# Substitutions in a nanobody against anthranilate phosphoribosyltransferase

The target is anthranilate phosphoribosyltransferase from Halobacteria, possibly a single domain of it.

Target sequence: MTDAYVHISAESTSVLHAAREVAEIEEVTSAHVVTGEYDVIAQIELDNPDGLPHVVAEKIQNAPPVEGTMTSVAYEAE

Starting nanobody, numbered sequentially along the chain: EVQLVESGGGVVQPGGSLRLSCAASGSISTIDLMAWYRQAPGKQRELVALIDSSGEIRSADSVKGRFTISRVNAKDTVYLQMNSLRPEDTALYYCYMIISRGGYYFDYWGQGTLVTVSS

Predicted complex (target, then binder):
């Protein structure tokens, strides 16, 4: 079950590299290069939802060449 | 709009100390995480230390025991006390915050403050 979607901006010449680095992160279940305002969208699953800021700061922002993020918390529709 | 302003950088001798500060201004709701990153010339940016809204702290192994992160919630301010500085700590230090607004998390970066440790 996806708990959050992280929208990622990366330096323009490095979008595929960013997607591949982000996809290696344990909490990331998928990462896709996308069109639009952001470059990559990552799906996140967490045991503890309070850990979401930690995943972003410690893992996603530490993945070169990530420049910025915006995270949407996901709730299941019935 | 949220802006982060760092201060406290400078030139010190090895073994010296500096205290960095960073204050958030603008439309501040909930600050979920505050952190310091650094980037030395020609190197990747690296996380130095973070503190979350519960007060949990994480630090890079290279700075454990020497650097202490703290926050003052009433002032929307994060600090980094840097002791026992070494030449390899020379870098541009960036303040970073994750702020929740309307069910979203947004990240914000400061412009950076330069720390130079030279003998």
């Amino acid at each position: 079950m996806t708990d959050a979607y992280v929208h990622i901006s990366a330096e323009s010449t490095s979008v595929l590299h960013a997607a591949r680095e982000v996809a290696e992160i344990e909490e990331v279940t998928s990462a896709h290069v996308v069109t639009g305002e952001y470059d990559v969208i990552a799906q996140i699953e967490l045991d503890n939802p309070d850990g979401l800021p930690h995943v972003v700061a410690e893992k996603i922002q530490n993945a070169p060449p990530v420049e910025g993020t915006m995270t949407s918390v996901a709730y299941e529709a019935e | 709009e949220v802006q982060l302003v760092e201060s406290g950088g400078g030139v010190v001798q090895p073994g010296g100390s500096l205290r960095l500060s960073c204050a958030a201004s603008g439309s501040i709701s909930t600050i979920d995480l505050m952190a310091w990153y650094r980037q030395a010339p020609g190197k990747q940016r690296e996380l130095v230390a973070l503190i979350d809204s519960s007060g949990e702290i994480r630090s890079a192994d290279s700075v454990k025991g020497r650097f202490t992160i703290s926050r003052v919630n009433a002032k929307d301010t994060v600090y980094l006390q840097m002791n026992s500085l070494r030449p390899e700590d020379t870098a541009l230090y960036y303040c970073y915050m994750i702020i929740s607004r309307g069910g979203y998390y947004f990240d914000y970066w400061g412009q950076g403050t330069l720390v130079t440790v030279s003998s």

Every structure and binding outcome here comes from prediction, not measurement.

## Asp107Leu

My read on Asp107Leu, in CDR3, is a large loss in predicted affinity. The binder's Asp107 hydrogen-bonds to the target's Gln61 and Thr69 and rests against Gly68. Leucine's side chain cannot make those bonds, which may be why the candidate finds no reliable binding pose.

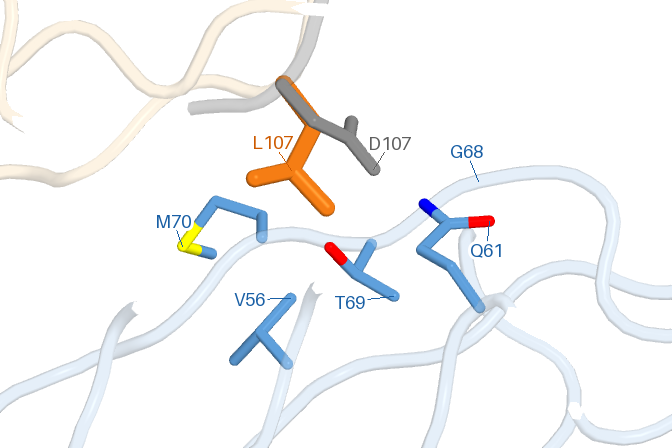
Asp107Leu laid onto the parent's pose, with the old side chain gray, the new one orange, and target residues including Gln61 and Thr69 blue. In every panel, a dashed line is a polar contact in that particular model; only those that persist from model to model count as bonds in the text.

## Asp107Tyr

With Asp107Tyr, predicted binding goes down sharply, again without a dependable pose. Tyrosine can hydrogen-bond, but its hydroxyl sits beyond a bulky ring that probably fits poorly where aspartate meets the target's Thr69.

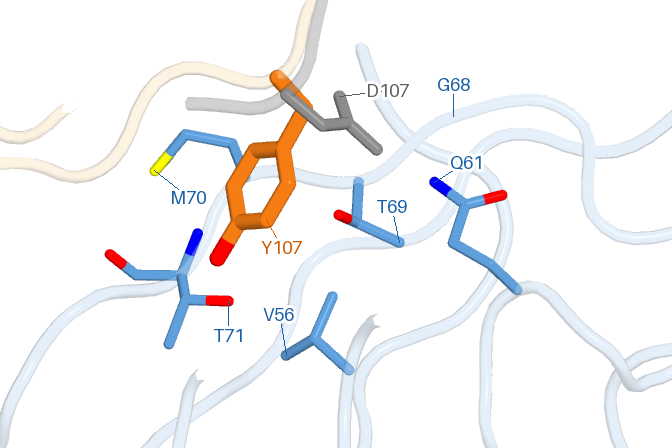
Asp107Tyr laid onto the parent's pose near the target's Gln61, Gly68 and Thr69.

## Leu33Tyr

The Leu33Tyr candidate, altered in CDR1, falls far short of the parent in predicted binding. Leucine nestles against Pro53, His54 and Ala57 on a target helix. Tyrosine yields no trustworthy pose, perhaps because its ring is too large for that spot.

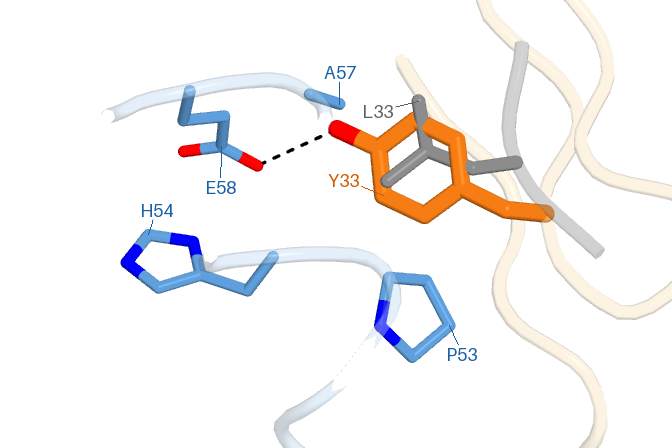
Leu33Tyr beside the target's Pro53, His54 and Ala57.

## Tyr96Phe

For Tyr96Phe, in CDR3, I read no real difference in predicted affinity. Tyrosine lies against the target's Ala57 and Gln61, while phenylalanine keeps only Gln61. The hydroxyl appears dispensable here, but removing it brings no advantage, so Tyr96 stays.

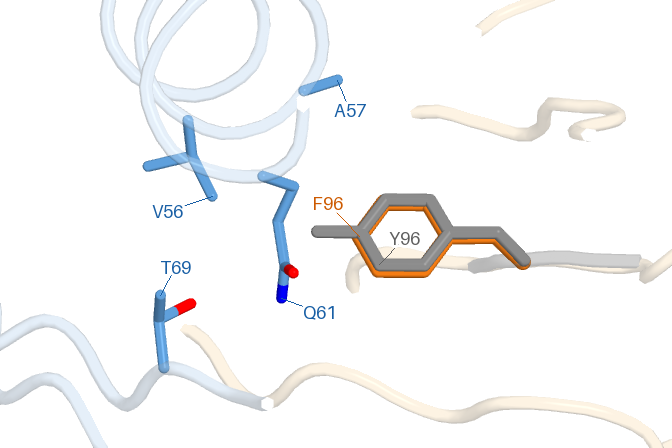
Tyr96Phe near the target's Ala57 and Gln61.

## Asp32Trp

With Asp32Trp, in CDR1, predicted binding goes up. Aspartate touches only the target's Pro53, whereas tryptophan also reaches Leu52 and Thr71, spanning helix and strand. A broad ring plausibly suits this largely nonpolar patch better than a charge does.

Elsewhere, the binder's Asp107 gains a backbone-to-backbone hydrogen bond with Thr69, while its Leu33, Leu47 and Tyr105 lose contact with the target's His54, Asn62 and Leu52, respectively. This candidate becomes the parent.

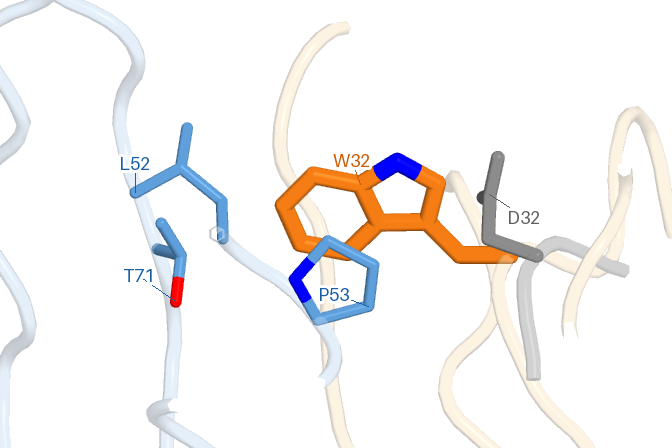
Asp32Trp with the target's Leu52, Pro53 and Thr71.

## Asp107Glu

The Asp107Glu candidate badly underperforms the parent in predicted binding. Glutamate keeps the charge, still hydrogen-bonds to the target's Gln61 and Thr69, and even reaches Thr71. However, the bonds to Thr69's backbone and the contact with Gly68 disappear, as does the bond from the binder's Trp109 to the backbone of the target's Glu67. The extra methylene may push the binder away from this strand.

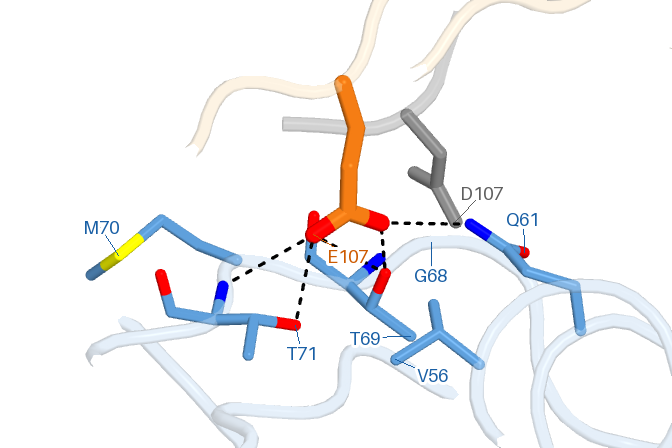
Asp107Glu near the target's Gln61, Thr69 and Thr71.

## Leu50Phe, Tyr96Arg, Tyr105Phe and Asp107Asn

Taking Leu50Phe in CDR2 together with Tyr96Arg, Tyr105Phe and Asp107Asn in CDR3, I read a steep loss in predicted affinity. In the parent, Leu50 touches the target's Glu58, Tyr96 covers Ala57 and Gln61, and Tyr105 and Asp107 pair with the backbone at Thr71 and Thr69. The candidate has no credible pose, and the blame cannot be assigned to any one substitution.

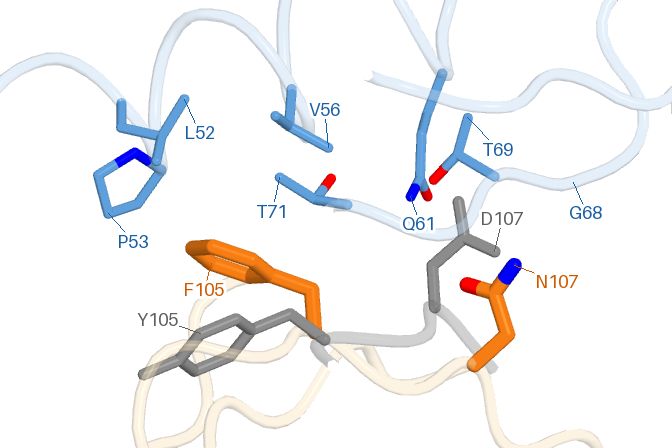
Asp107Asn and Tyr105Phe among target residues including Gln61, Thr69 and Thr71.

## Arg58Asn

With Arg58Asn, in CDR2, predicted binding stays put. Arginine forms a salt bridge with the target's Glu58 and leans on His54. Asparagine hydrogen-bonds to Glu58 instead, while the binder's Glu56 picks up His54 and its Trp109 loses the bond to Glu67. A neutral polar partner seems sufficient for Glu58, though the parent is retained.

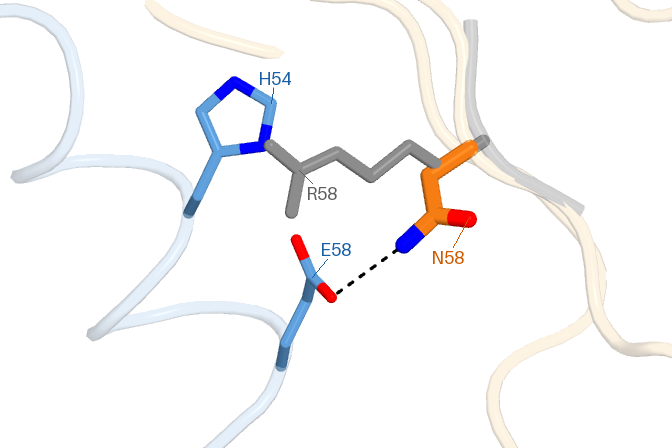
Arg58Asn beside the target's His54 and Glu58.

## Tyr96Trp

The Tyr96Trp candidate trails the parent in predicted binding. Tryptophan keeps tyrosine's contacts with the target's Ala57 and Gln61 and adds Val56. The contacts alone do not explain the loss, although the larger ring may be an awkward fit.

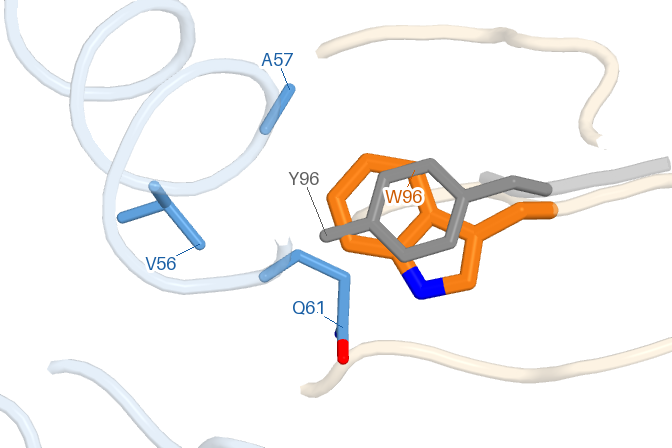
Tyr96Trp against the target's Val56, Ala57 and Gln61.

## Asp107Ser

My read on Asp107Ser is a gain in predicted affinity. Serine gives up aspartate's contacts with the target's Gln61 and Gly68 but preserves the hydrogen bonds to Thr69, including the backbone pairing. The binder's Arg45 also loses a bond to Gln61, and its Ile98 leaves Pro53.

Fewer contacts can thus accompany a better prediction. Given the results with leucine, tyrosine and glutamate, the likely requirement is a short polar side chain that lets the backbones sit close. Ser107 is carried forward.

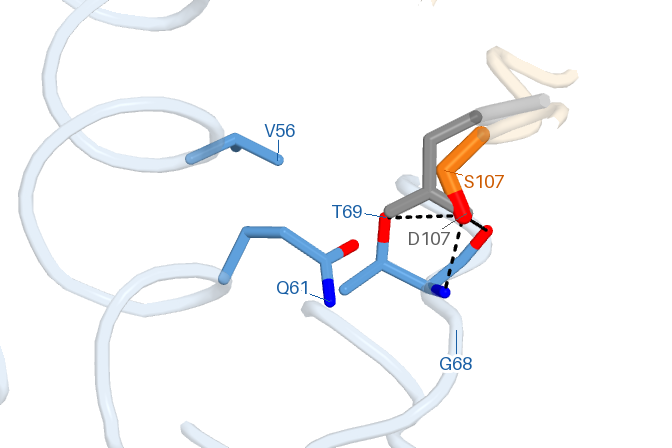
Asp107Ser near the target's Gln61, Gly68 and Thr69.

## Leu33Ile, Glu56Arg, Arg58Asn and Tyr104Asn

When Leu33Ile in CDR1, Glu56Arg and Arg58Asn in CDR2, and Tyr104Asn in CDR3 come together, predicted binding rises. Ile33 keeps leucine's contacts with the target's Pro53 and Ala57. Position 56 stays peripheral, grazing Asp50 instead of His54. Asn58 again trades the salt bridge to Glu58 for a hydrogen bond. Asn104 still touches Met70 and now hydrogen-bonds to Ser72, which tyrosine only rested against.

Meanwhile, the binder's Ile98 gains contact with Ala57 and its Ser107 loses a bond to Thr69's side chain. Arg58Asn alone made little difference in an earlier parent, and the other substitutions are not isolated, so the credit belongs to the set. All four enter the new parent.

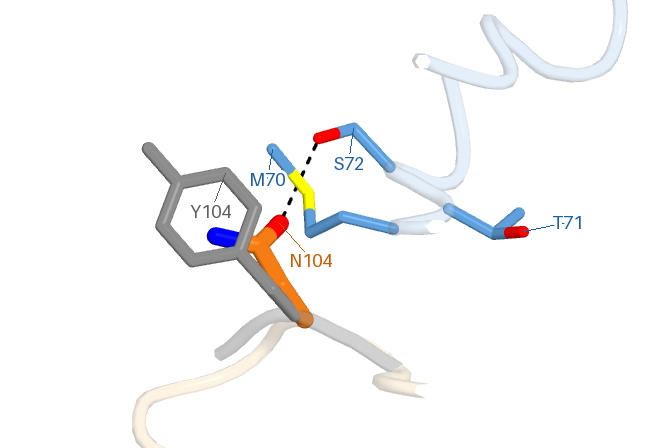
Tyr104Asn beside the target's Met70, Thr71 and Ser72.

## Tyr96Ser, Tyr105Met, Phe106Leu and Ser107Asn

The candidate combining Tyr96Ser, Tyr105Met, Phe106Leu and Ser107Asn in CDR3 lags far behind the parent in predicted binding. Ser96 only brushes the target's Gln61, where Tyr96 makes close contact and, in this parent, a hydrogen bond. Met105 exchanges Val73 for Leu52, Pro53 and Thr71, while the binder's Trp32 loses Leu52 and Thr71. Leu106 keeps Met70, and Asn107 gains Gln61 but loses a bond to Thr69's backbone.

Removing three aromatic rings and disturbing Trp32 could both be costly, but the effects cannot be separated.

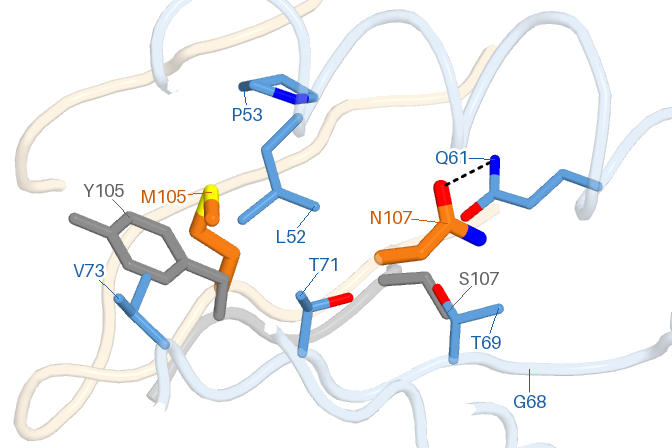
Tyr105Met and Ser107Asn with target residues including Leu52, Gln61, Thr69 and Thr71.

## Tyr96Ile

I read Tyr96Ile as a loss in predicted affinity. Isoleucine makes no lasting contact with the target, abandoning Ala57 and Gln61. New contacts elsewhere, including a bond from the binder's Ser107 to Gln61, do not compensate. With phenylalanine tolerated and tryptophan disfavored, this position appears to suit a single aromatic ring.

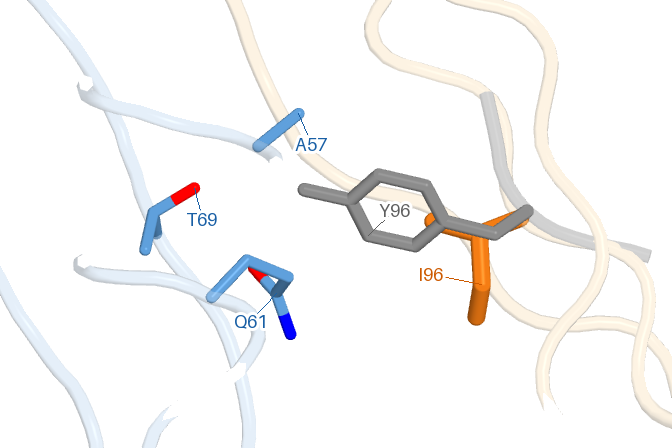
Tyr96Ile near the target's Ala57, Gln61 and Thr69.

## Tyr105Ser

With Tyr105Ser, predicted binding drops. The backbone hydrogen bond to the target's Thr71 survives, but the contact with Val73 goes, and the binder's Trp32 loses Leu52 and Thr71. Tyrosine's ring may therefore both cover Val73 and help hold Trp32 in place.

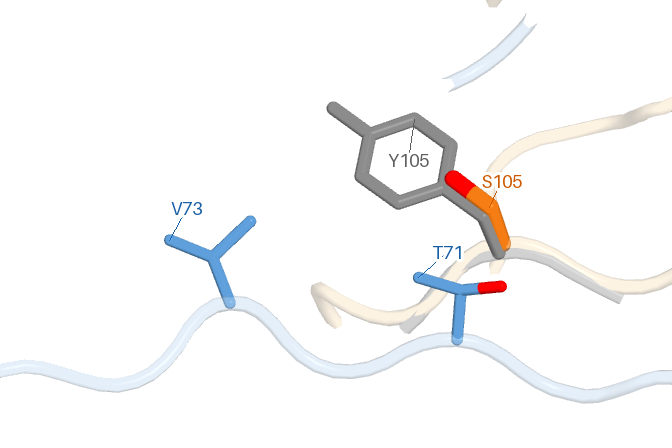
Tyr105Ser beside the target's Thr71 and Val73.

## Trp32Asn

The Trp32Asn candidate falls well below the parent in predicted binding, a large loss. Like the original aspartate, asparagine reaches only the target's Pro53, leaving Leu52 and Thr71. The binder's Tyr105 picks up Leu52 and its Ile98 picks up Pro53, apparently without replacing what the broad ring provides.

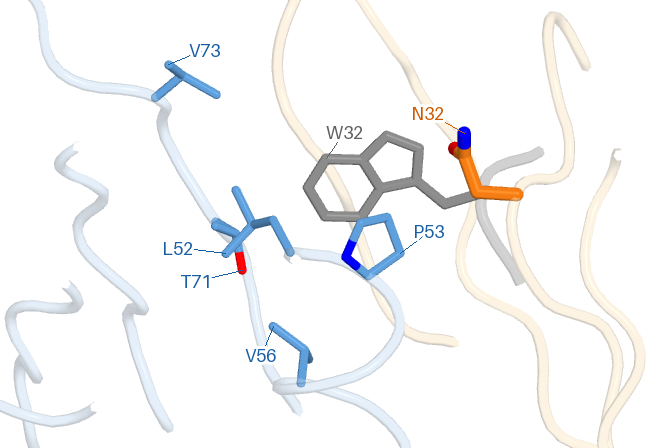
Trp32Asn near the target's Leu52, Pro53 and Thr71.

## Arg56His

My read on Arg56His is no real change in predicted affinity. Arginine skims the target's Asp50, and histidine skims His54. Such glancing contact probably contributes little either way, and Arg56 stays.

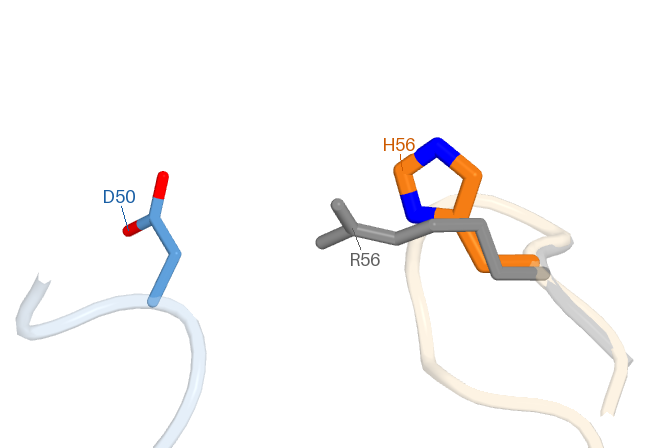
Arg56His near the target's Asp50.

## The best design

The best design carries Asp32Trp, Leu33Ile, Glu56Arg, Arg58Asn, Tyr104Asn and Asp107Ser. Its interface is confidently modelled, and it is predicted to bind far better than the starting nanobody.

Final sequence: EVQLVESGGGVVQPGGSLRLSCAASGSISTIWIMAWYRQAPGKQRELVALIDSSGRINSADSVKGRFTISRVNAKDTVYLQMNSLRPEDTALYYCYMIISRGGNYFSYWGQGTLVTVSS

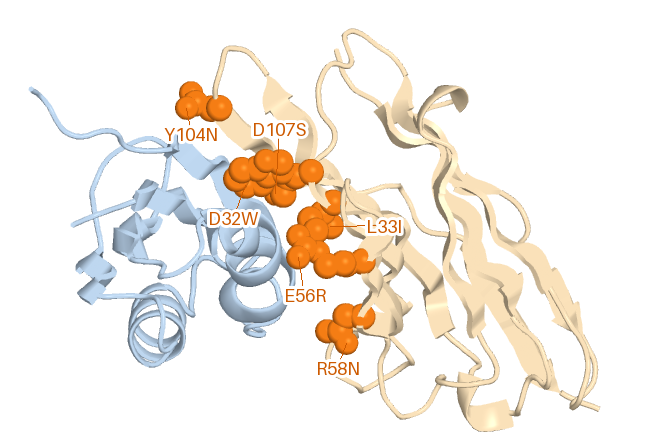
The whole final complex, with the target pale blue, the binder pale orange and side chains that differ from the start as orange spheres.

## What this target wants

The predictions favor a binder that grips the helix around the target's Pro53 and Ala57 while pairing CDR3 with the strand at Thr69 and Thr71. They favor tryptophan at binder position 32 to cover Leu52, Pro53 and Thr71, and leucine or isoleucine at 33 against the helix. Position 96 suits tyrosine or phenylalanine beside Gln61, and 105 suits tyrosine over Val73. Position 107 does best with a short polar side chain, especially serine.

Binder position 58 accepts arginine or asparagine opposite the target's Glu58, and 56 appears permissive. Asn104 offers a hydrogen bond to Ser72, though it is supported only as part of a set.

The predictions argue against long or bulky side chains at 107, tyrosine at 33, tryptophan or isoleucine at 96, and small polar replacements at 32 or 105. Extra contacts do not by themselves improve predicted binding, especially when the pairing with the target's strand is lost.